# Reshaping a minibinder against a Vagococcus BRCT domain

The target was a BRCT domain-containing protein from Vagococcus, of which the sequence below may be a single domain. The site was a largely helical surface, drawing on one stretch early in the chain and another near its C terminus.

Target sequence: MNIKNETVVFTGTLITMSRKQAQALVFSLGGKIQKNISKSTTILVVGNLQGDLFTEKVSSKKIETAIKINDKQESIKMIDEKTFFSLIKDNLYLLHSNL

The binder was a helical miniprotein of 74 residues.

Starting design: NERLKEALRILADIIAHFFGDEELAELIKELVEGDNSDEDDTKIYQAVVRALFEPDGYKELKKLVKKLAKKKKQ

In silico complex, binder last:
Amino acid sequence: MNIKNETVVFTGTLITMSRKQAQALVFSLGGKIQKNISKSTTILVVGNLQGDLFTEKVSSKKIETAIKINDKQESIKMIDEKTFFSLIKDNLYLLHSNL
Amino acid sequence: NERLKEALRILADIIAHFFGDEELAELIKELVEGDNSDEDDTKIYQAVVRALFEPDGYKELKKLVKKLAKKKKQ
């Protein structure tokens, strides 16, 4: 999967890095970032959903929205943090090999 | 190349947090910004990736960074 063709939304809490670091990595690899799910979103990264009430409510809304869009388009891939890290690794190798 | 450099700078900060090794992170950033041979640039990129995703990658990254830092002093 080449991240430069992807539009990424994050929800929940990441363990390995901050949200800002994760977003910066996506930008650095050529991908796009959105704060909210839309029809143009292609990846939803789901981190840890446990937290304060606000965090859980916002995360549930994003997941619900992604499911609704997928019911019509099947366009949004929902991945966990481990899979996101693997995606970053693969795209670093892609960038290096294109040099 | 600027996209890869920015990604490596971010990864250096993640390494500093994960391994508690701020000095190593600063050395990686200096190497990423420096003029290196194409071979040395390749080694740096591979070593940073391995440090985060492979069990002995951190040790190999430290060895490489120490070697390249010594080379630059000459």

All structures and all gains or losses in binding were computed, and none was checked by measurement. Each round made one or more replacements in the binder and compared the variant with the baseline, the best design up to that point.

## The binder's first and third helices

Round 1 made I10L in helix 1. The starting design had no reliably modelled pose, so its residues had no known target partners. The predicted verdict on I10L was unchanged binding. Exchanging one aliphatic isomer for another left the pose unresolved, and the baseline stood.

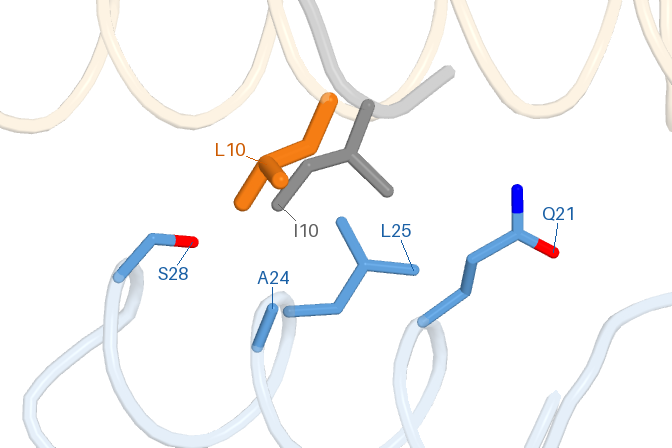
I10L is shown near target Gln21, Ala24, Leu25 and Ser28, with the old side chain gray, the new one orange and target residues blue. In every panel, a dashed line is a polar contact in that particular model; the text follows the consensus of the predictions, so the two can differ.

Round 2 combined N1Y at the N terminus, L11V in helix 1 and V49T in helix 3. This variant was predicted to be a weaker binder than the baseline and was dropped. It also lacked a dependable pose, though shrinking Leu11 and making Val49 polar may have removed useful hydrophobic surface.

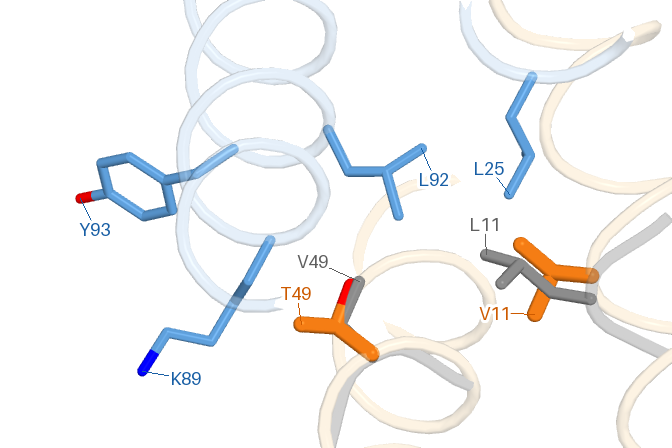
V49T and L11V are shown with target Leu25, Lys89, Leu92 and Tyr93.

Round 3 tried F53L in helix 3. With this replacement, the complex was expected to be less stable. No contacts could be assigned, but the isolated change suggested that leucine was a poor substitute for the broad aromatic ring.

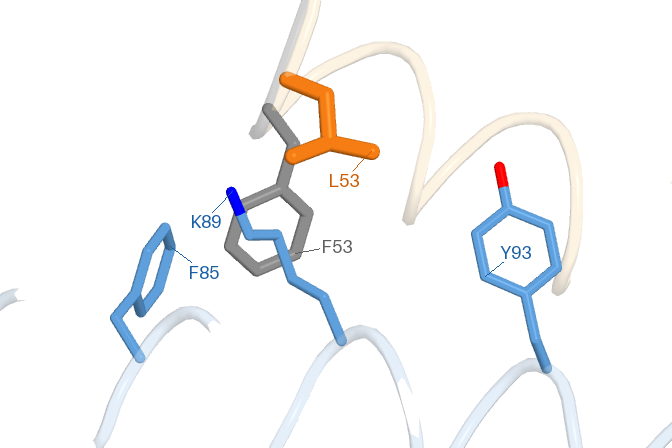
F53L is shown with target Phe85, Lys89 and Tyr93.

Round 4 paired E6D with I10M in helix 1. Predicted binding to the target was preserved. A shorter acid and a more flexible hydrophobic side chain did not settle the pose, and neither was kept.

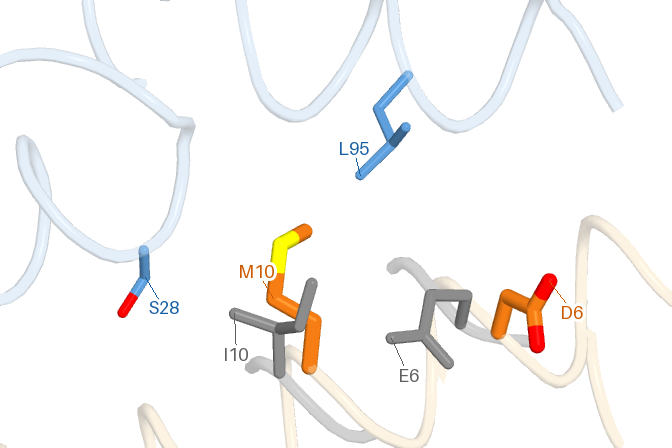
I10M and E6D are shown with target Ser28 and Leu95, the old binder overlaid on the new pose.

Round 5 made R3H near the start of helix 1. Relative to the baseline, the variant was predicted to bind worse. Histidine is shorter than arginine and mostly uncharged, but without a trustworthy pose the cause remained unclear.

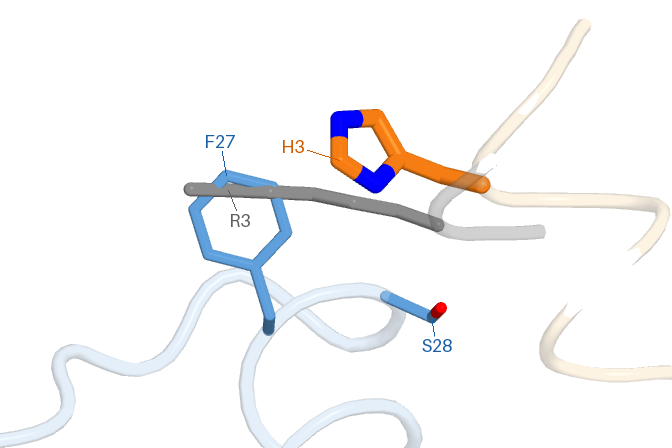
R3H is shown with target Phe27 and Ser28, the old binder overlaid on the new pose.

Round 6 combined R3Q in helix 1 with Y45F and F53Y in helix 3. The computed verdict was reduced binding. The set removed a charge, took a hydroxyl from one ring and added one to another. The pose stayed uncertain, and no single replacement could be blamed.

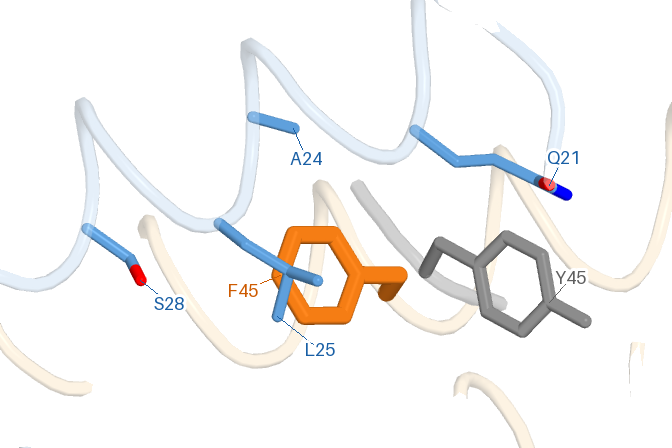
Y45F is shown with target Gln21, Ala24, Leu25 and Ser28, the old binder overlaid on the new pose.

Round 7 brought together A7Y in helix 1, F53Q in helix 3 and E54F in the following loop. The variant was modelled as a weaker binder, again without a credible pose. Every variant lacking Phe53 had now fared worse, hinting that this residue mattered. The starting design remained the baseline.

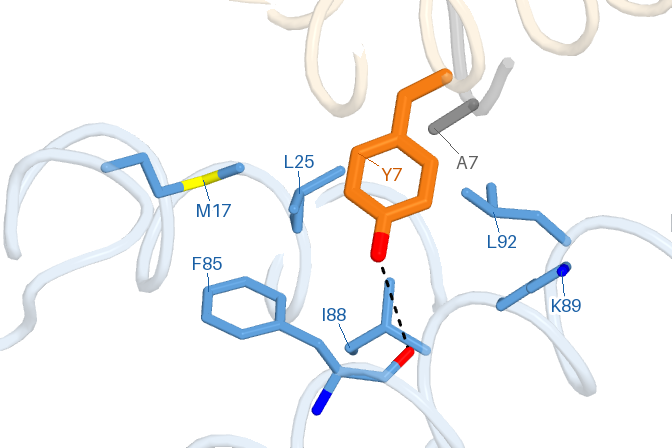
A7Y is shown with target Met17, Leu25, Phe85, Ile88, Lys89 and Leu92, the old binder overlaid on the new pose.

## Position 45 and the start of helix 1

Round 8 tested Y45F alone, at a helix 3 position with no assignable contacts. The complex was predicted to be more stable, and this variant became the baseline. A well-defined pose emerged, with Phe45 against target Leu92, Tyr93 and His96. Removing the hydroxyl probably spared the cost of burying a polar group there. The loss in round 6 therefore seemed to stem from the accompanying replacements.

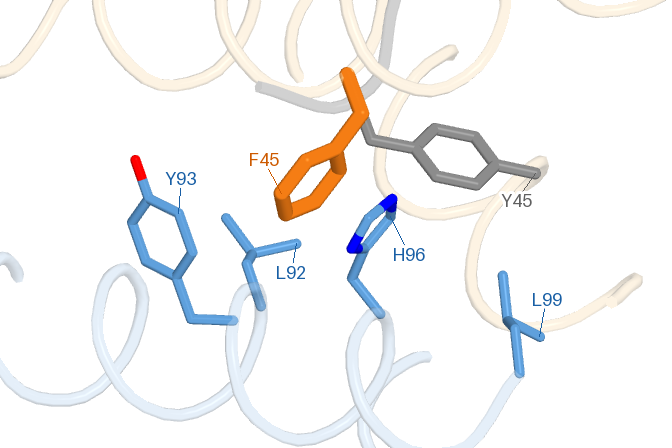
Y45F is shown with target Leu92, Tyr93, His96 and Leu99.

Round 9 made L4A and A7S in helix 1. Leu4 had rested on target Leu95 and His96, while Ala7 had only grazed target Leu25, Ser28 and Leu92. Predicted binding was impaired, and the pair was discarded. Ser7 formed a hydrogen bond to target Ser28, but Ala4 retained only the contact with target Leu95. In this baseline, the lost packing may have outweighed the new bond.

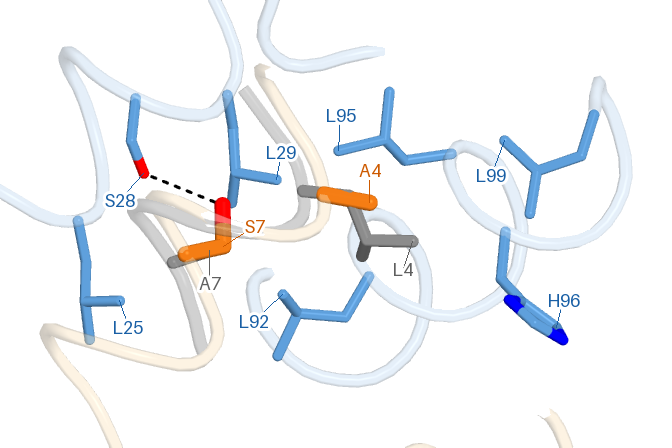
A7S and L4A are shown with target Leu25, Ser28, Leu29, Leu92, Leu95, His96 and Leu99.

## Along helix 1 and across to helix 3

Round 10 paired H17D in helix 1 with T42S in helix 3. His17 had no lasting target contact, and Thr42 had just brushed target His96. Relative to the baseline, the pair was predicted to bind better, and both were carried forward. Asp17 made a hydrogen bond to target Gln21, while Ser42 stayed at the fringe of target His96. A carboxylate is a good acceptor for a glutamine amide, making that bond a plausible explanation, although neither replacement was tested alone.

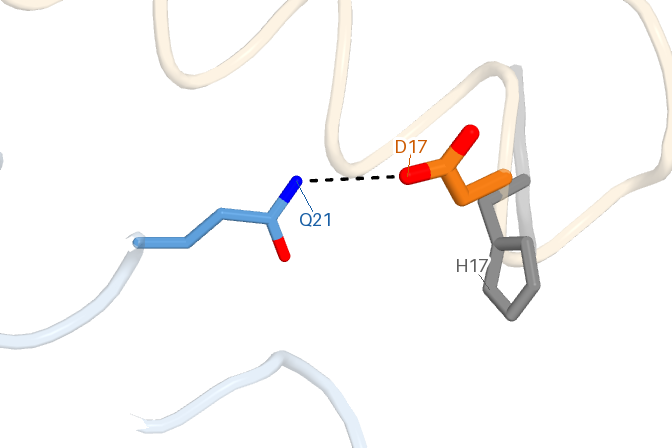
H17D is shown with target Gln21.

Round 11 tried F18Q in helix 1 and V49W in helix 3. Phe18 had lain against target Thr16, and Val49 against target Leu92 and Tyr93. The predicted verdict was sharply reduced binding. Gln18 scarcely reached target Thr16, and Trp49 met target Lys89 instead of valine's partners. Binder Leu4 also lost target His96, and binder Ile14 lost target Leu25. Tryptophan may have been too large for the space, while glutamine gave up aromatic packing.

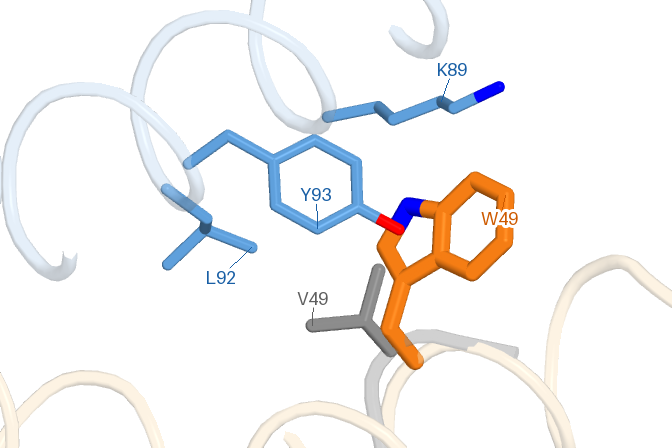
V49W is shown with target Lys89, Leu92 and Tyr93.

Round 12 made A7E and D17R in helix 1. Ala7 had lightly touched target Leu25, Ser28, Leu29 and Leu92, and Asp17 had bonded to target Gln21. The variant was predicted to be a much weaker binder. The pose shifted: Glu7 met target Leu95 and hydrogen-bonded to target His96, while Arg17 lay on target Phe27. Binder Ile10 and Asp13 found new partners, but binder Arg3 lost a backbone bond to target Ser28, and binder Leu4 lost its packing. The longer, charged side chains apparently did not fit the earlier arrangement, and new contacts did not compensate.

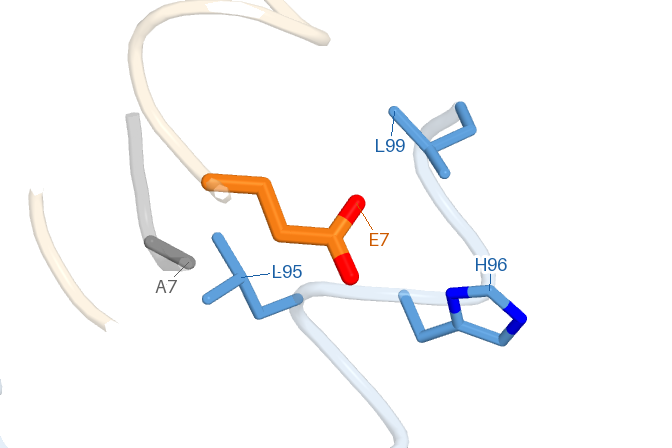
A7E is shown with target Leu95, His96 and Leu99, the old binder overlaid on the new pose.

Round 13 tested I10V in helix 1, where isoleucine had packed against target Ala24 and Leu25. The complex was expected to be about as stable as before, so the baseline stayed. Valine kept both contacts, suggesting that isoleucine's extra carbon contributed little.

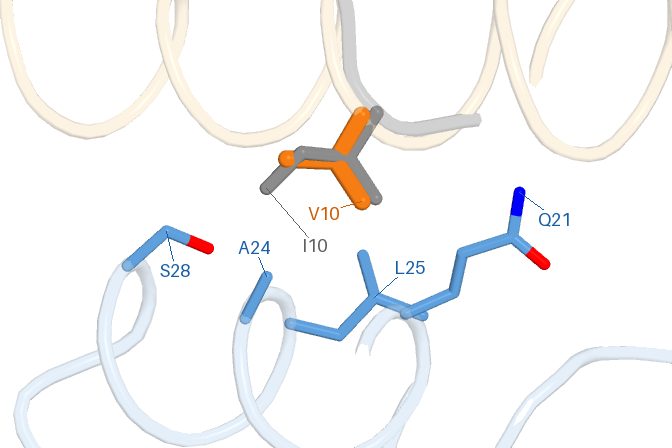
I10V is shown with target Gln21, Ala24, Leu25 and Ser28.

## The interface and its surroundings

Round 14 combined R3Q and A7T in helix 1 with Q46L in helix 3. Arg3 had bonded to the backbone of target Phe27 and Ser28, Ala7 had made only glancing contacts, and Gln46 had no consistent partner. Predicted binding was improved, and all three entered the baseline.

Gln3 kept the backbone bond to target Ser28 and packed against target Leu95. Thr7 hydrogen-bonded to target Ser28, and Leu46 covered target Tyr93 and His96. Nearby, binder Leu4 moved from target Leu95 and His96 to Leu99, binder Ser42 bonded to target His96, and binder Phe45 traded target Tyr93 for Leu95. A compact hydroxyl side chain and extra nonpolar surface both plausibly helped, but the credit could not be divided.

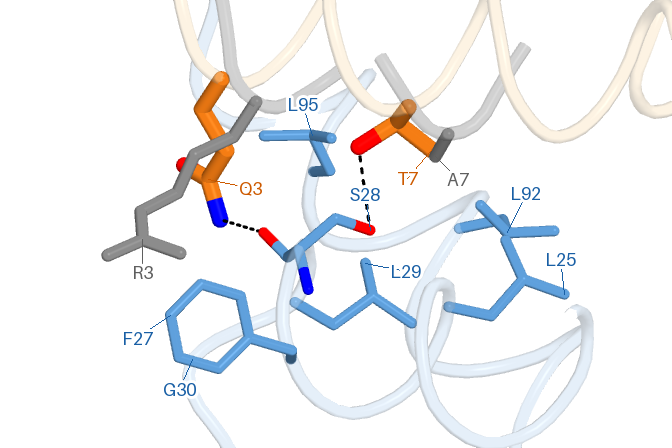
R3Q and A7T are shown with target Leu25, Phe27, Ser28, Leu29, Gly30, Leu92 and Leu95.

Round 15 tried L11Y in helix 1, L46I in helix 3 and E54I in the next loop. Leu11 had contacted target Leu25 and Leu92, Leu46 had covered target Tyr93 and His96, and Glu54 had hydrogen-bonded to that tyrosine. Relative to the baseline, the variant was predicted to bind far worse. No reliable pose survived. Tyrosine may have crowded the leucine cluster, isoleucine at 46 altered the packing shape, and isoleucine at 54 could not supply the side-chain bond.

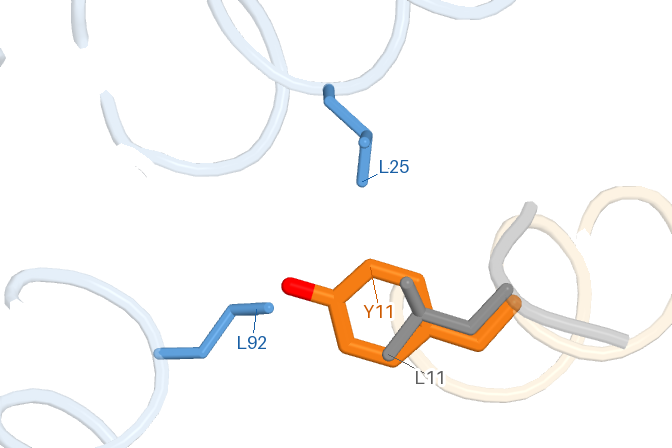
L11Y is shown with target Leu25 and Leu92, the variant overlaid on the earlier design's pose.

Round 16 made G20D in a loop, K29V in helix 2 and K72L in helix 4. None of the old residues had steadily touched the target. The computed verdict was improved binding, and the variant became the baseline. The new side chains also lacked stable target contacts. Elsewhere, binder Thr7 gained packing with target Leu95 and binder Asp13 bonded to target Gln21, while binder Ile14 lost target Leu25. Direct contacts did not explain the gain, which may have reflected the binder's conformation or more negative charge.

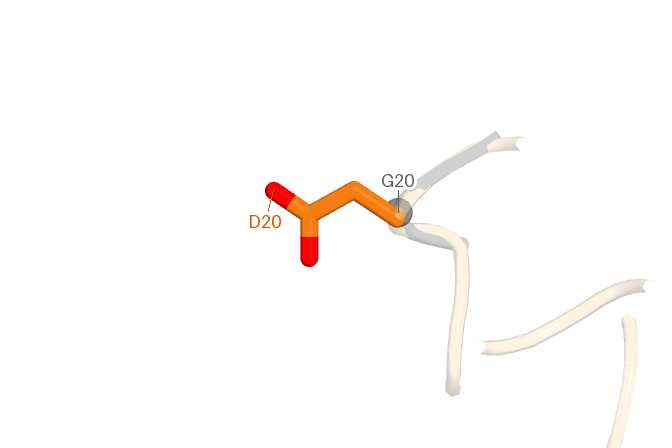
G20D is shown, with no target residue near enough to be drawn.

Round 17 combined L4A and I10V in helix 1 with R50K in helix 3. Leu4 had packed against target Leu99, Ile10 against target Ala24 and Leu25, and Arg50 had skimmed target Tyr93. The variant was predicted to bind much like the baseline and was not adopted. All three positions kept their partners. Binder Asn1 and Phe45 also reached target Leu99, and binder Ile14 regained target Leu25. Unlike in round 9, shortening Leu4 cost no contact, perhaps explaining why it was tolerated here.

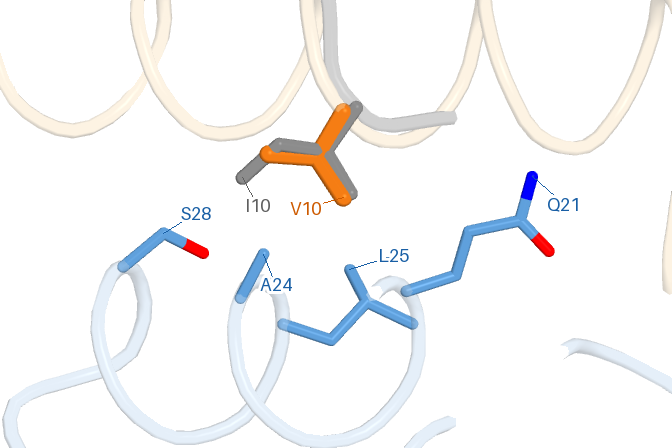
I10V is shown with target Gln21, Ala24, Leu25 and Ser28.

Round 18 made T7K and F18N in helix 1 and L52F in helix 3. Thr7 had bonded to target Ser28 and touched target Leu95, Phe18 had rested on target Thr16, and Leu52 had barely reached target Phe85. The complex was expected to be far less stable, and its pose became uncertain. The set echoed earlier losses involving a long side chain at 7 or a polar one at 18, though the added bulk at 52 could also have contributed.

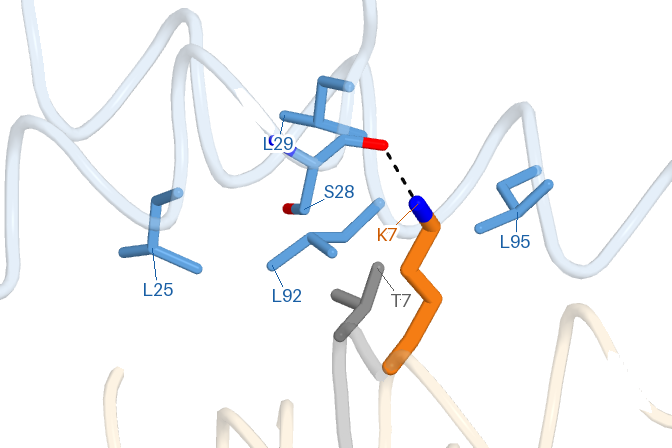
T7K is shown with target Leu25, Ser28, Leu29, Leu92 and Leu95.

## The whole interface

The best design came from round 16 and carried R3Q, A7T, H17D, G20D, K29V, T42S, Y45F, Q46L and K72L. It had a confidently modelled interface and was predicted to bind far better than the starting design.

Final design: NEQLKETLRILADIIADFFDDEELAELIVELVEGDNSDEDDSKIFLAVVRALFEPDGYKELKKLVKKLAKKLKQ

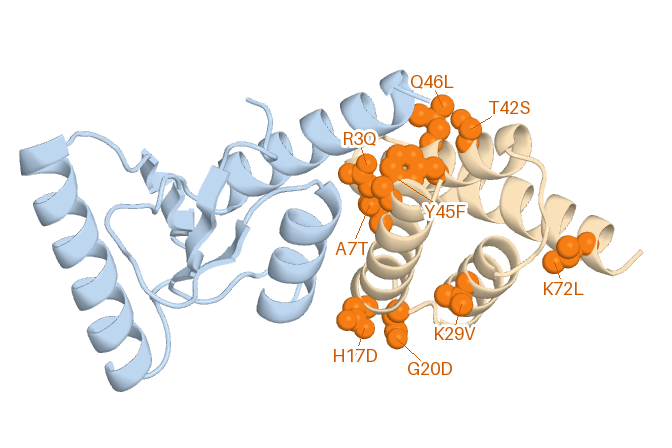
The final complex is shown with the target pale blue, the binder pale orange and side chains that differ from the start as orange spheres.

The predictions favored a hydrophobic face on binder helix 3. Phe45, Leu46 and Val49 covered target Leu92, Tyr93, Leu95 and His96, while Phe53 met target Phe85, Ile88, Lys89 and Leu92. Phenylalanine over tyrosine at 45 was the one gain traced to a single replacement. Helix 1 extended the nonpolar surface, with Ile10 and Leu11 on target Leu25, Ile14 on target Met17 and Gln21, and Phe18 on target Thr16. Position 10 accepted valine, and position 4 tolerated alanine in the later baseline.

Around this core, the models favored hydrogen-bonding side chains: binder Gln3 and Thr7 for target Ser28, Asp13 and Asp17 for target Gln21, Ser42 for target His96, and Glu54 for target Tyr93. They disfavored replacing Phe53 and, on evidence from combined replacements only, large or charged residues at 7, arginine at 17, polar residues at 18, nonpolar residues at 54, and either larger or smaller, less hydrophobic side chains at 11 and 49.